Student: The target is an acyl-CoA dehydrogenase from Gammaproteobacteria, or possibly one domain of it. Its binding site is a patch of strands and neighboring loops.

Target sequence: MNRKLLALLMTAITLPVAAEQYVKPGAVLTLHPGKGNAEFNINASTGDGSGVCNMEGTAQQIAAGESQKRRWVWNDNTSQCVAVVSELKNGKASVMTRGCEGYCGISAAGTMDGLFNKQ

Starting minibinder, 93 residues: DEDDDEDLEEFYEEFLAKDGGLGAFYEAAAALLRRFRRARSAEARQRIREVFLKVVARAADKFPDDEEFWKMVMKFIALFNLEERRARRREQQ

Predicted starting complex, target first:
């Protein structure tokens, strides 16, 4: 009698976490948190659209700091590029990159960094 | 080796316990690089690099816009990459 209801509850509990999108002027962060990691994608452009960045990977979850809900760190293992992606307690996301200009057109360096608002 | 994993976890916990500045970050990164040079397998090297990235992320909370900090980070990443290439050459003998 209750087996179908229990299965529905278990299925609802096990549903994958939906992708979260965060935006700022000229950039989108897509984040798929998982167990111990997160898949992410950052697309960013200059205001006139003349340059773009596109960077994606699977970031390792680390302990969150005081203002952070969850946090991940990523290096592409071949360059000096480091990315730190943070979900903040205020509902925003923060992206910090260093040495990641190889993912960008010449004019787009720096456009991935900063605070993003949740969609 | 399980003993290496426990040693690295202890290393990270000791780093967290210290309320140090850029000098403490430098010392931790240098110690991890020394361990990296001695590591006998690709798996051991990857574990050490993972701890280094944890140390970087924690220090970034304290020094997010510090030019000296990020210069150190990029320098150490370059050194880890160089040592990885050296280790792989030795393994191809």
């Amino acid at each position: 009698m209750n087996r179908k209801l229990l299965a529905l509850l278990m299925t609802a509990i096990t549903l994958p976490v939906a992708a979260e999108q965060y935006v700022k002027p000229g950039a989108v962060l897509t984040l798929h948190p998982g167990k111990g990691n997160a898949e992410f994608n950052i697309n960013a452009s200059t205001g006139d659209g003349s340059g773009v960045c596109n960077m994606e990977g699977t970031a390792q979850q680390i302990a969150a700091g005081e203002s952070q809900k969850r946090r991940w760190v990523w290096n592409d293992n071949t360059s000096q590029c480091v990315a730190v992606v943070s979900e903040l307690k205020n509902g925003k996301a923060s992206v910090m990159t260093r040495g990641c200009e190889g993912y960008c057109g010449i004019s787009a360096a720096g456009t991935m960094d900063g605070l993003f608002n949740k969609q | 080796d399980e003993d290496d994993d426990e040693d690295l976890e202890e290393f990270y916990e000791e780093f967290l316990a210290k309320d140090g500045g850029l000098g403490a970050f430098y010392e931790a990164a240098a110690a991890l690089l020394r361990r990296f040079r001695r590591a006998r397998s690709a798996e051991a090297r990857q574990r050490i690099r993972e701890v280094f990235l944890k140390v970087v992320a924690r220090a970034a909370d304290k020094f997010p816009d510090d030019e000296e900090f990020w210069k150190m980070v990029m320098k150490f990443i370059a050194l880890f990459n160089l040592e990885e290439r050296r280790a792989r050459r030795r393994e191809q003998q």

How do the two meet?

Tutor: The structures and outcomes here are all model predictions, so experiments might show something different. On binder helix 3, Leu53 rests against target Val73 and Asn75, Ala57 touches target Ile62 and Val73, and Asp61 forms a salt bridge with target Arg71. In the following loop, Pro64 and Asp65 engage target Arg98. On helix 4, Trp70 lies against target Met96 and Arg98, while Met74, Ile77 and Ala78 gather around target Gln80.

Student: Each trial mutates the current lead, initially this binder. What comes of lysine in place of Arg49 and arginine in place of Lys75?

Tutor: The pair is predicted to be deleterious. Arg49, on helix 3, only grazes target Asn75 and Asn77, and Lys75, on helix 4, has no stable partner. Both mutations preserve charge, yet the variant has no reliable pose, which the contacts don't explain.

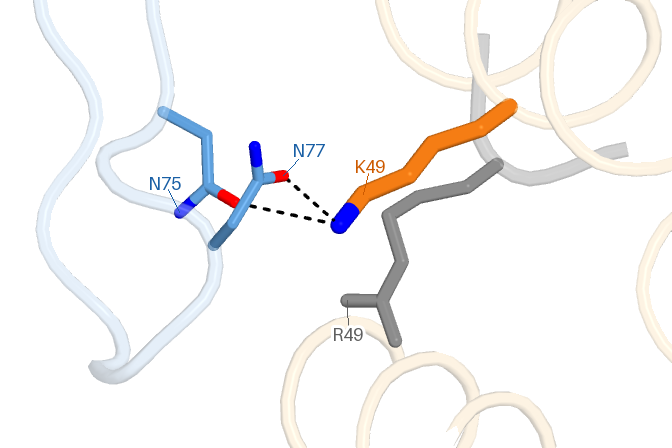
Lysine in place of Arg49, with the old side chain gray, the new one orange, and target Asn75 and Asn77 blue. Here and below, any dashes link polar atoms that lie close in one sampled model; only those that persist from model to model count as bonds in the text.

Student: What about glutamine in place of Ala57 and leucine in place of Ile77?

Tutor: This variant underperforms in silico and cannot be placed with confidence. Ala57 sits close enough for a backbone hydrogen bond with target Arg71, so glutamine may not fit. Ile77 touches target Gln80 and Val82, and its replacement can't be judged separately.

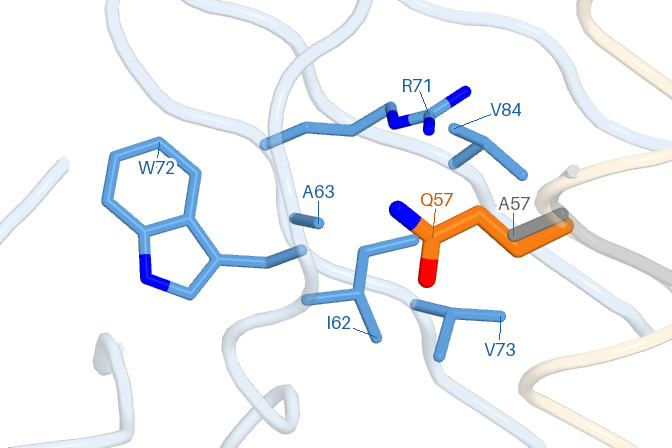
Glutamine in place of Ala57, overlaid on the earlier pose near target Ile62, Arg71 and Val73.

Student: And tyrosine in place of Ala57, with histidine in place of Pro64?

Tutor: That is predicted to be deleterious too. No dependable pose emerges, so the fate of Pro64's backbone hydrogen bond with target Arg98 is unknown. An aromatic ring plausibly crowds target Ile62 and Val73 where alanine presents just a methyl group.

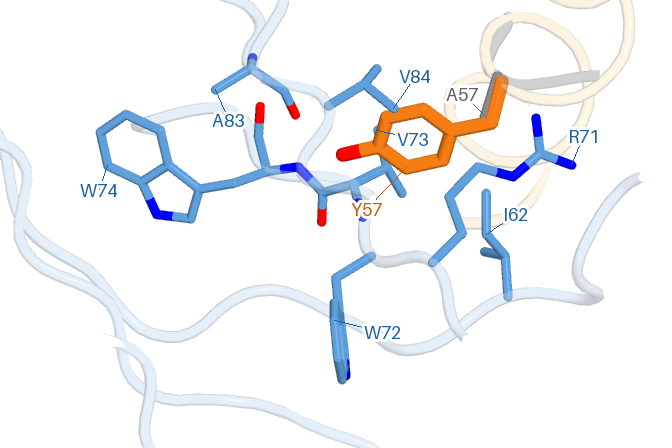
Tyrosine in place of Ala57, overlaid on the earlier pose near target Ile62, Arg71 and Val73.

Student: How do arginine in place of Asp61 and arginine in place of Met74 fare?

Tutor: They underperform in silico, leaving the pose uncertain. Reversing Asp61's charge probably turns attraction to target Arg71 into repulsion. Met74's packing and backbone hydrogen bond with target Gln80 may suffer as well.

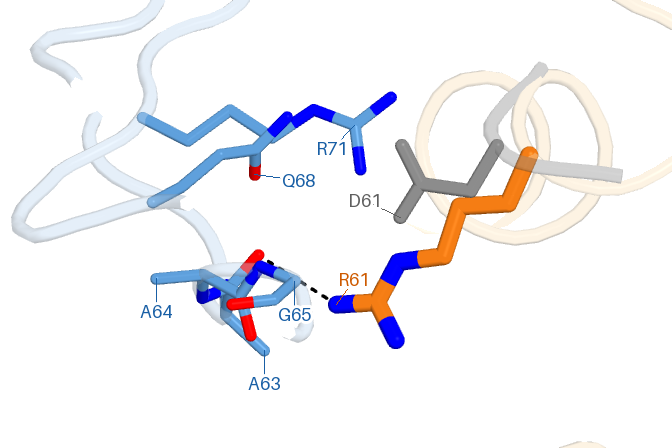
Arginine in place of Asp61, near target Gln68 and Arg71.

Student: What follows from histidine in place of Arg49 and glutamine in place of Leu53?

Tutor: The predicted effect is deleterious, with no convincing pose. A polar amide may suit the hydrophobic target Val73 less than leucine does, though replacing Arg49 could contribute.

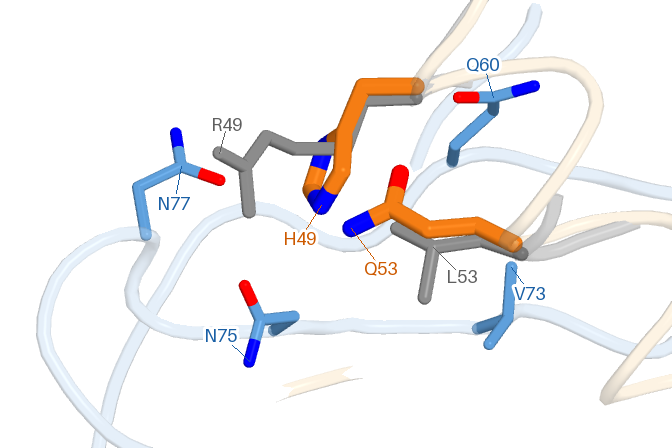
Glutamine in place of Leu53 and histidine in place of Arg49, overlaid on the earlier pose near target Val73, Asn75 and Asn77.

Student: What about glycine in place of Ala57 and histidine in place of Met74?

Tutor: This pair outperforms the start by a wide margin in silico and becomes the current lead. Gly57 gives up alanine's packing but keeps the backbone hydrogen bond with target Arg71. His74 retains methionine's contacts with target Gln80, adds a hydrogen bond to that residue's backbone, and leans on target Arg98. Binder Lys54 now meets target Ile62 and binder Trp70 reaches target Val82, although Leu53 leaves target Val73. Glycine may let the helix settle closer while histidine combines a flat ring with hydrogen bonding, but neither can be credited alone.

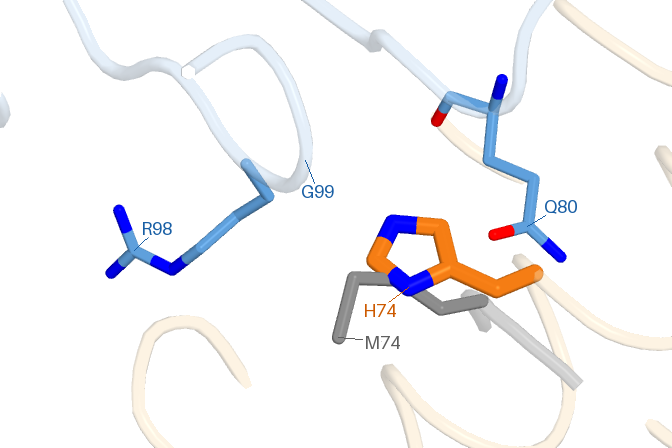
Histidine in place of Met74, near target Gln80, Arg98 and Gly99.

Student: And leucine in place of Arg49, with leucine in place of His74?

Tutor: They are predicted to be strongly deleterious. The binder adopts a different pose, and position 49 loses its contact with target Asn77. Leu74 lies against target Asn75 instead of target Gln80 and Arg98. Its side chain cannot hydrogen bond, which may remove an anchor.

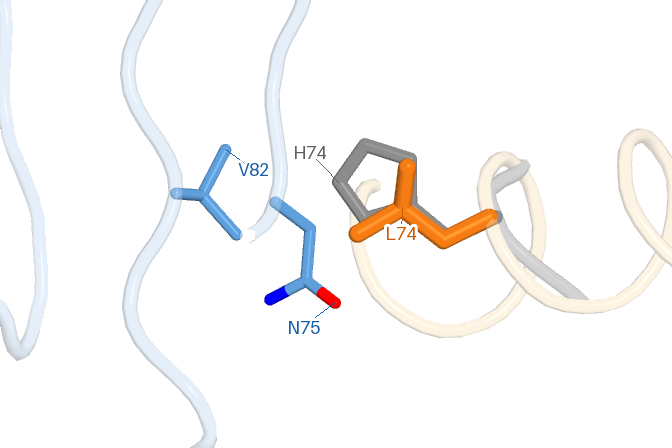
Leucine in place of His74, with the old binder overlaid on the new pose near target Asn75 and Val82.

Student: What happens with tyrosine in place of Lys54 and leucine in place of Ile77?

Tutor: The combination is predicted to be beneficial and is carried forward as the current lead. Tyr54 keeps the contact with target Ile62 and adds a hydrogen bond to the backbone of target Ala63, a plausible fit for a ring tipped with a hydroxyl. Leu77 touches target Asn75 as well as Gln80. Elsewhere in the binder, Gln46 hydrogen bonds to target Asn77, Leu53 regains target Val73, and Arg58 meets target Ala63. Leu77 also appeared beside Gln57, which suggests that glutamine was the problem in that trial.

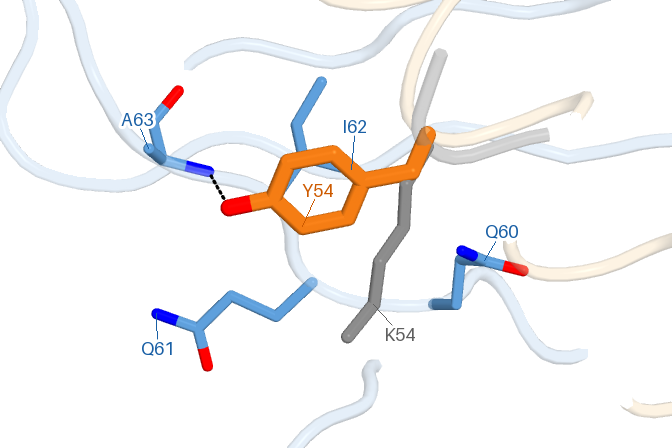
Tyrosine in place of Lys54, near target Ile62 and Ala63.

Student: How about leucine in place of Tyr54 and tryptophan in place of Gly57?

Tutor: The variant underperforms badly in silico, with no trustworthy pose. Leucine lacks the hydroxyl to bond with target Ala63, and tryptophan probably obstructs the close approach to target Arg71, in keeping with the other large residues at 57.

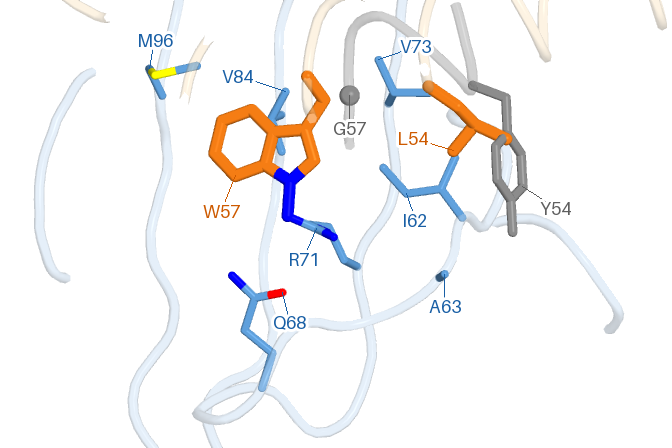
Tryptophan in place of Gly57 and leucine in place of Tyr54, near target Ile62, Ala63, Arg71 and Val73.

Student: What do alanine in place of Glu10 and alanine in place of Pro64 do?

Tutor: They are predicted to be neutral, so the current lead stays. Position 10, on helix 1, has no lasting target contact either way. Ala64 keeps the hydrogen bond with target Arg98, as expected for one made through the backbone.

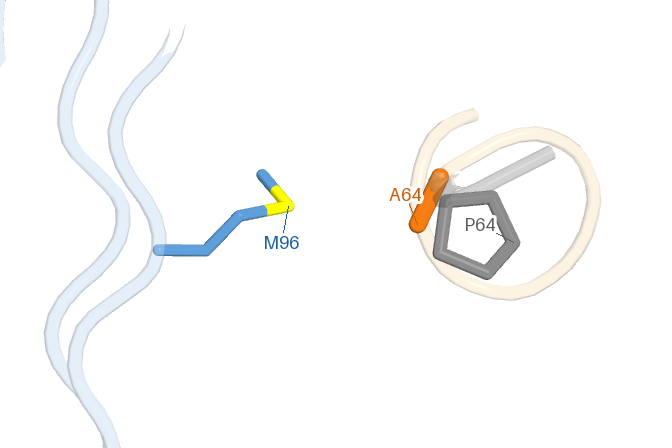
Alanine in place of Pro64, near target Met96.

Student: And aspartate in place of Glu27, again with alanine in place of Pro64?

Tutor: This performs about level with the current lead in silico and isn't kept. Neither residue at 27, on helix 2, engages the target steadily, and Ala64 still bonds with target Arg98. Gly57's hydrogen bond with target Arg71 disappears at no evident cost.

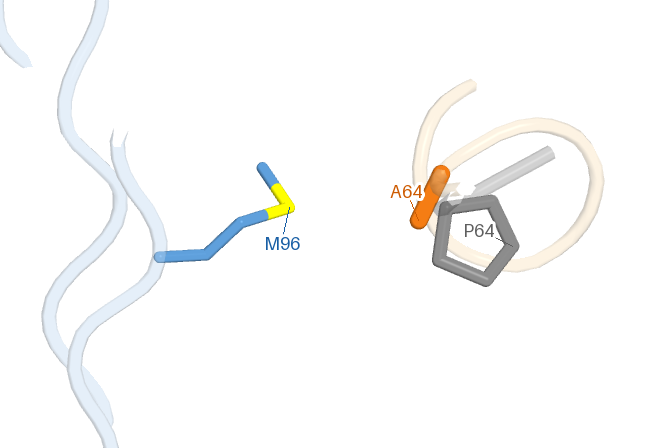
Alanine in place of Pro64, shown with target Met96.

Student: What about methionine in place of Gln46 and valine in place of Arg49?

Tutor: A strongly deleterious effect is predicted. Gln46's hydrogen bond to target Asn77 goes, as does Arg49's light touch on target Asn75 and Asn77, and neither replacement finds a partner. Binder Tyr54 also loses its bond to target Ala63, and binder Asn81 releases target Thr78. Hydrophobic side chains may be a poor match for this polar loop.

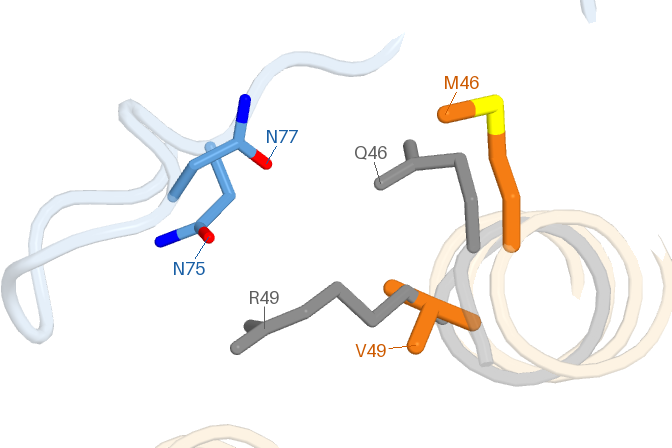
Valine in place of Arg49 and methionine in place of Gln46, near target Asn75 and Asn77.

Student: How do serine in place of Gln46 and lysine in place of His74 compare?

Tutor: In silico, they greatly underperform the current lead. Serine seems too short to reach target Asn77. Lys74 still touches target Gln80, but leaves target Arg98 and moves its hydrogen bonding to the backbone of target Asp76 and Ser79. Binder Leu53 and Asn81 lose their packing against target Val73 and Thr78, respectively, so the new bonds apparently don't compensate.

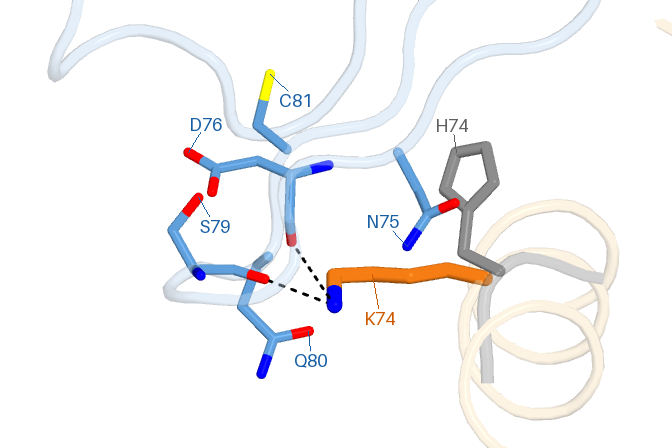
Lysine in place of His74, with the old binder overlaid on the new pose near target Asp76, Ser79 and Gln80.

Student: And leucine in place of Arg58, with glutamate in place of Asp61?

Tutor: The prediction is neutral, and the current lead stands. Leu58 removes a positive charge near target Arg71 but only brushes target Ala63, where arginine packed. Glu61 keeps the salt bridge with target Arg71 while dropping a hydrogen bond to target Gln68. Leu53 gains contacts with target Gln60 and Trp74, perhaps offsetting those that binder Gln46 and Asn81 lose with target Asn77 and Thr78.

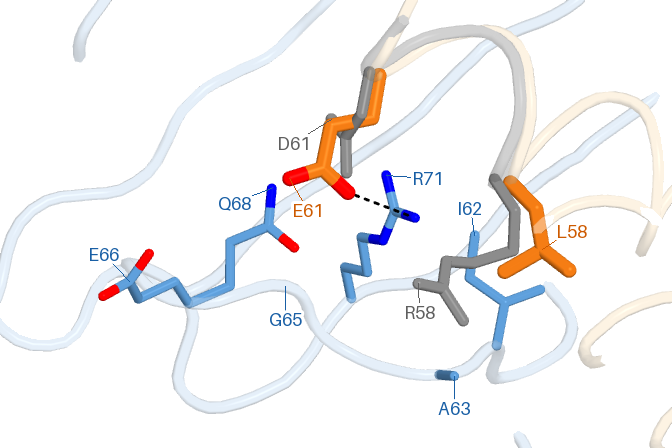
Glutamate in place of Asp61 and leucine in place of Arg58, near target Ala63, Gln68 and Arg71.

Student: What comes of isoleucine in place of Glu50 and arginine in place of Leu53?

Tutor: This trial is predicted to be highly deleterious. Ile50 preserves glutamate's packing and backbone hydrogen bond with target Gln60. Arg53, however, leaves target Val73 and Asn75 for target Gln60 and Asn77. Gln46 loses its bond to target Asn77, and Tyr54 and Arg58 lose their contacts with target Ala63. That points to Arg53 as the likelier cause, without isolating it.

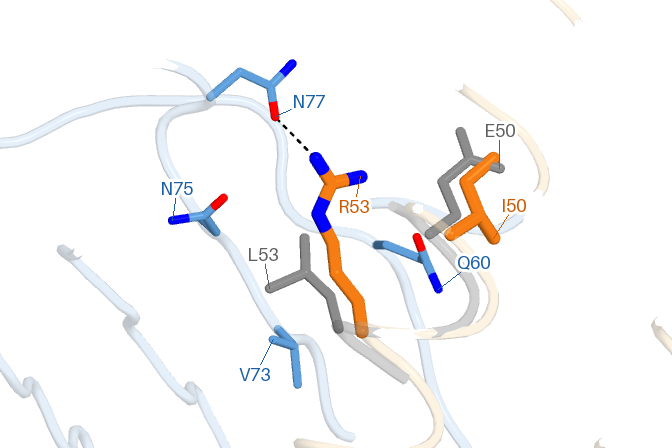
Arginine in place of Leu53 and isoleucine in place of Glu50, near target Gln60, Val73, Asn75 and Asn77.

Student: What about glutamate in place of Asp61 and aspartate in place of Pro64?

Tutor: Together they are predicted to be neutral, and neither is kept. Glu61 holds on to target Gln68 and Arg71, and Asp64 maintains the backbone bond with target Arg98. Binder Asp65 loses its salt bridge to that arginine without an apparent net penalty.

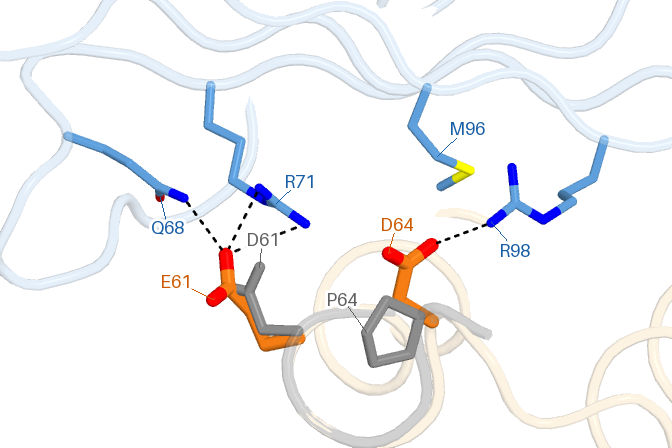
Glutamate in place of Asp61 and aspartate in place of Pro64, near target Gln68, Arg71 and Arg98.

Student: And arginine in place of Leu53, with valine in place of Ala60?

Tutor: That underperforms the current lead in silico. The pose shifts, and Arg53 trades target Val73 and Asn75 for target Gln61, Ile62 and Ala63. Val60, like alanine, only skims the surface. Despite new contacts elsewhere, binder Gln46 and Glu50 lose hydrogen bonds and Tyr54 slips off target Ile62. A long, charged side chain again seems ill suited to leucine's spot.

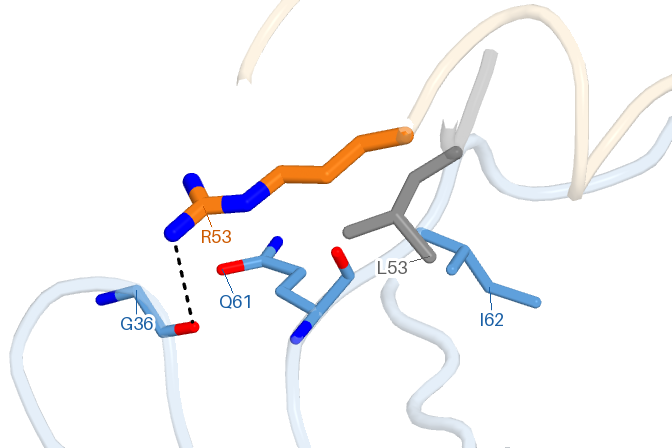
Arginine in place of Leu53, with the old binder overlaid on the new pose near target Gln61 and Ile62.

Student: Which design is best overall?

Tutor: The one with glycine in place of Ala57, histidine in place of Met74, tyrosine in place of Lys54 and leucine in place of Ile77. It far outperforms the start in silico, and its interface is predicted with confidence.

Final sequence: DEDDDEDLEEFYEEFLAKDGGLGAFYEAAAALLRRFRRARSAEARQRIREVFLYVVGRAADKFPDDEEFWKMVHKFLALFNLEERRARRREQQ

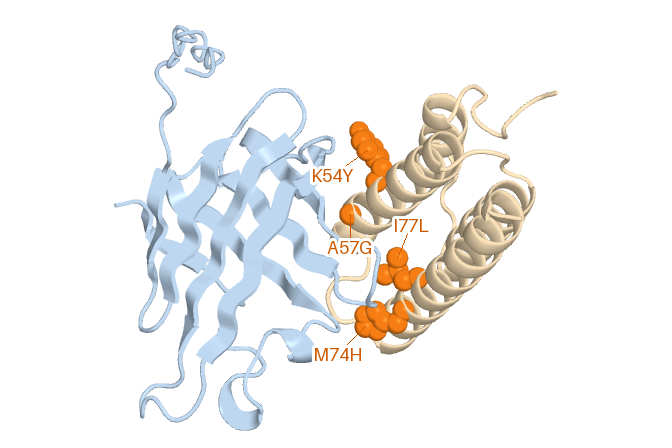
The final complex, with the target pale blue, the binder pale orange and the side chains that differ from the start as orange spheres.

Student: So what does this target want from a binder?

Tutor: Because the mutations come in pairs, individual preferences are inferences. On binder helix 3, the predictions favor leucine at 53 against target Val73, tyrosine at 54 spanning target Ile62 and Ala63, tiny glycine at 57, and either acidic residue at 61 facing target Arg71. They also favor retaining polar Gln46 and Arg49 near target Asn77.

On helix 4, the favored design has histidine at 74 bonding to the backbone of target Gln80, with leucine at 77 nearby. Trp70 covers target Val82, Met96 and Arg98, though no trial varies it. Loop position 64 works through its backbone and tolerates alanine or aspartate.

The predictions disfavor bulk at binder position 57, polar or charged residues at 53, a positive charge at 61, hydrophobic replacements at 46 and 49, and leucine, lysine or arginine at 74.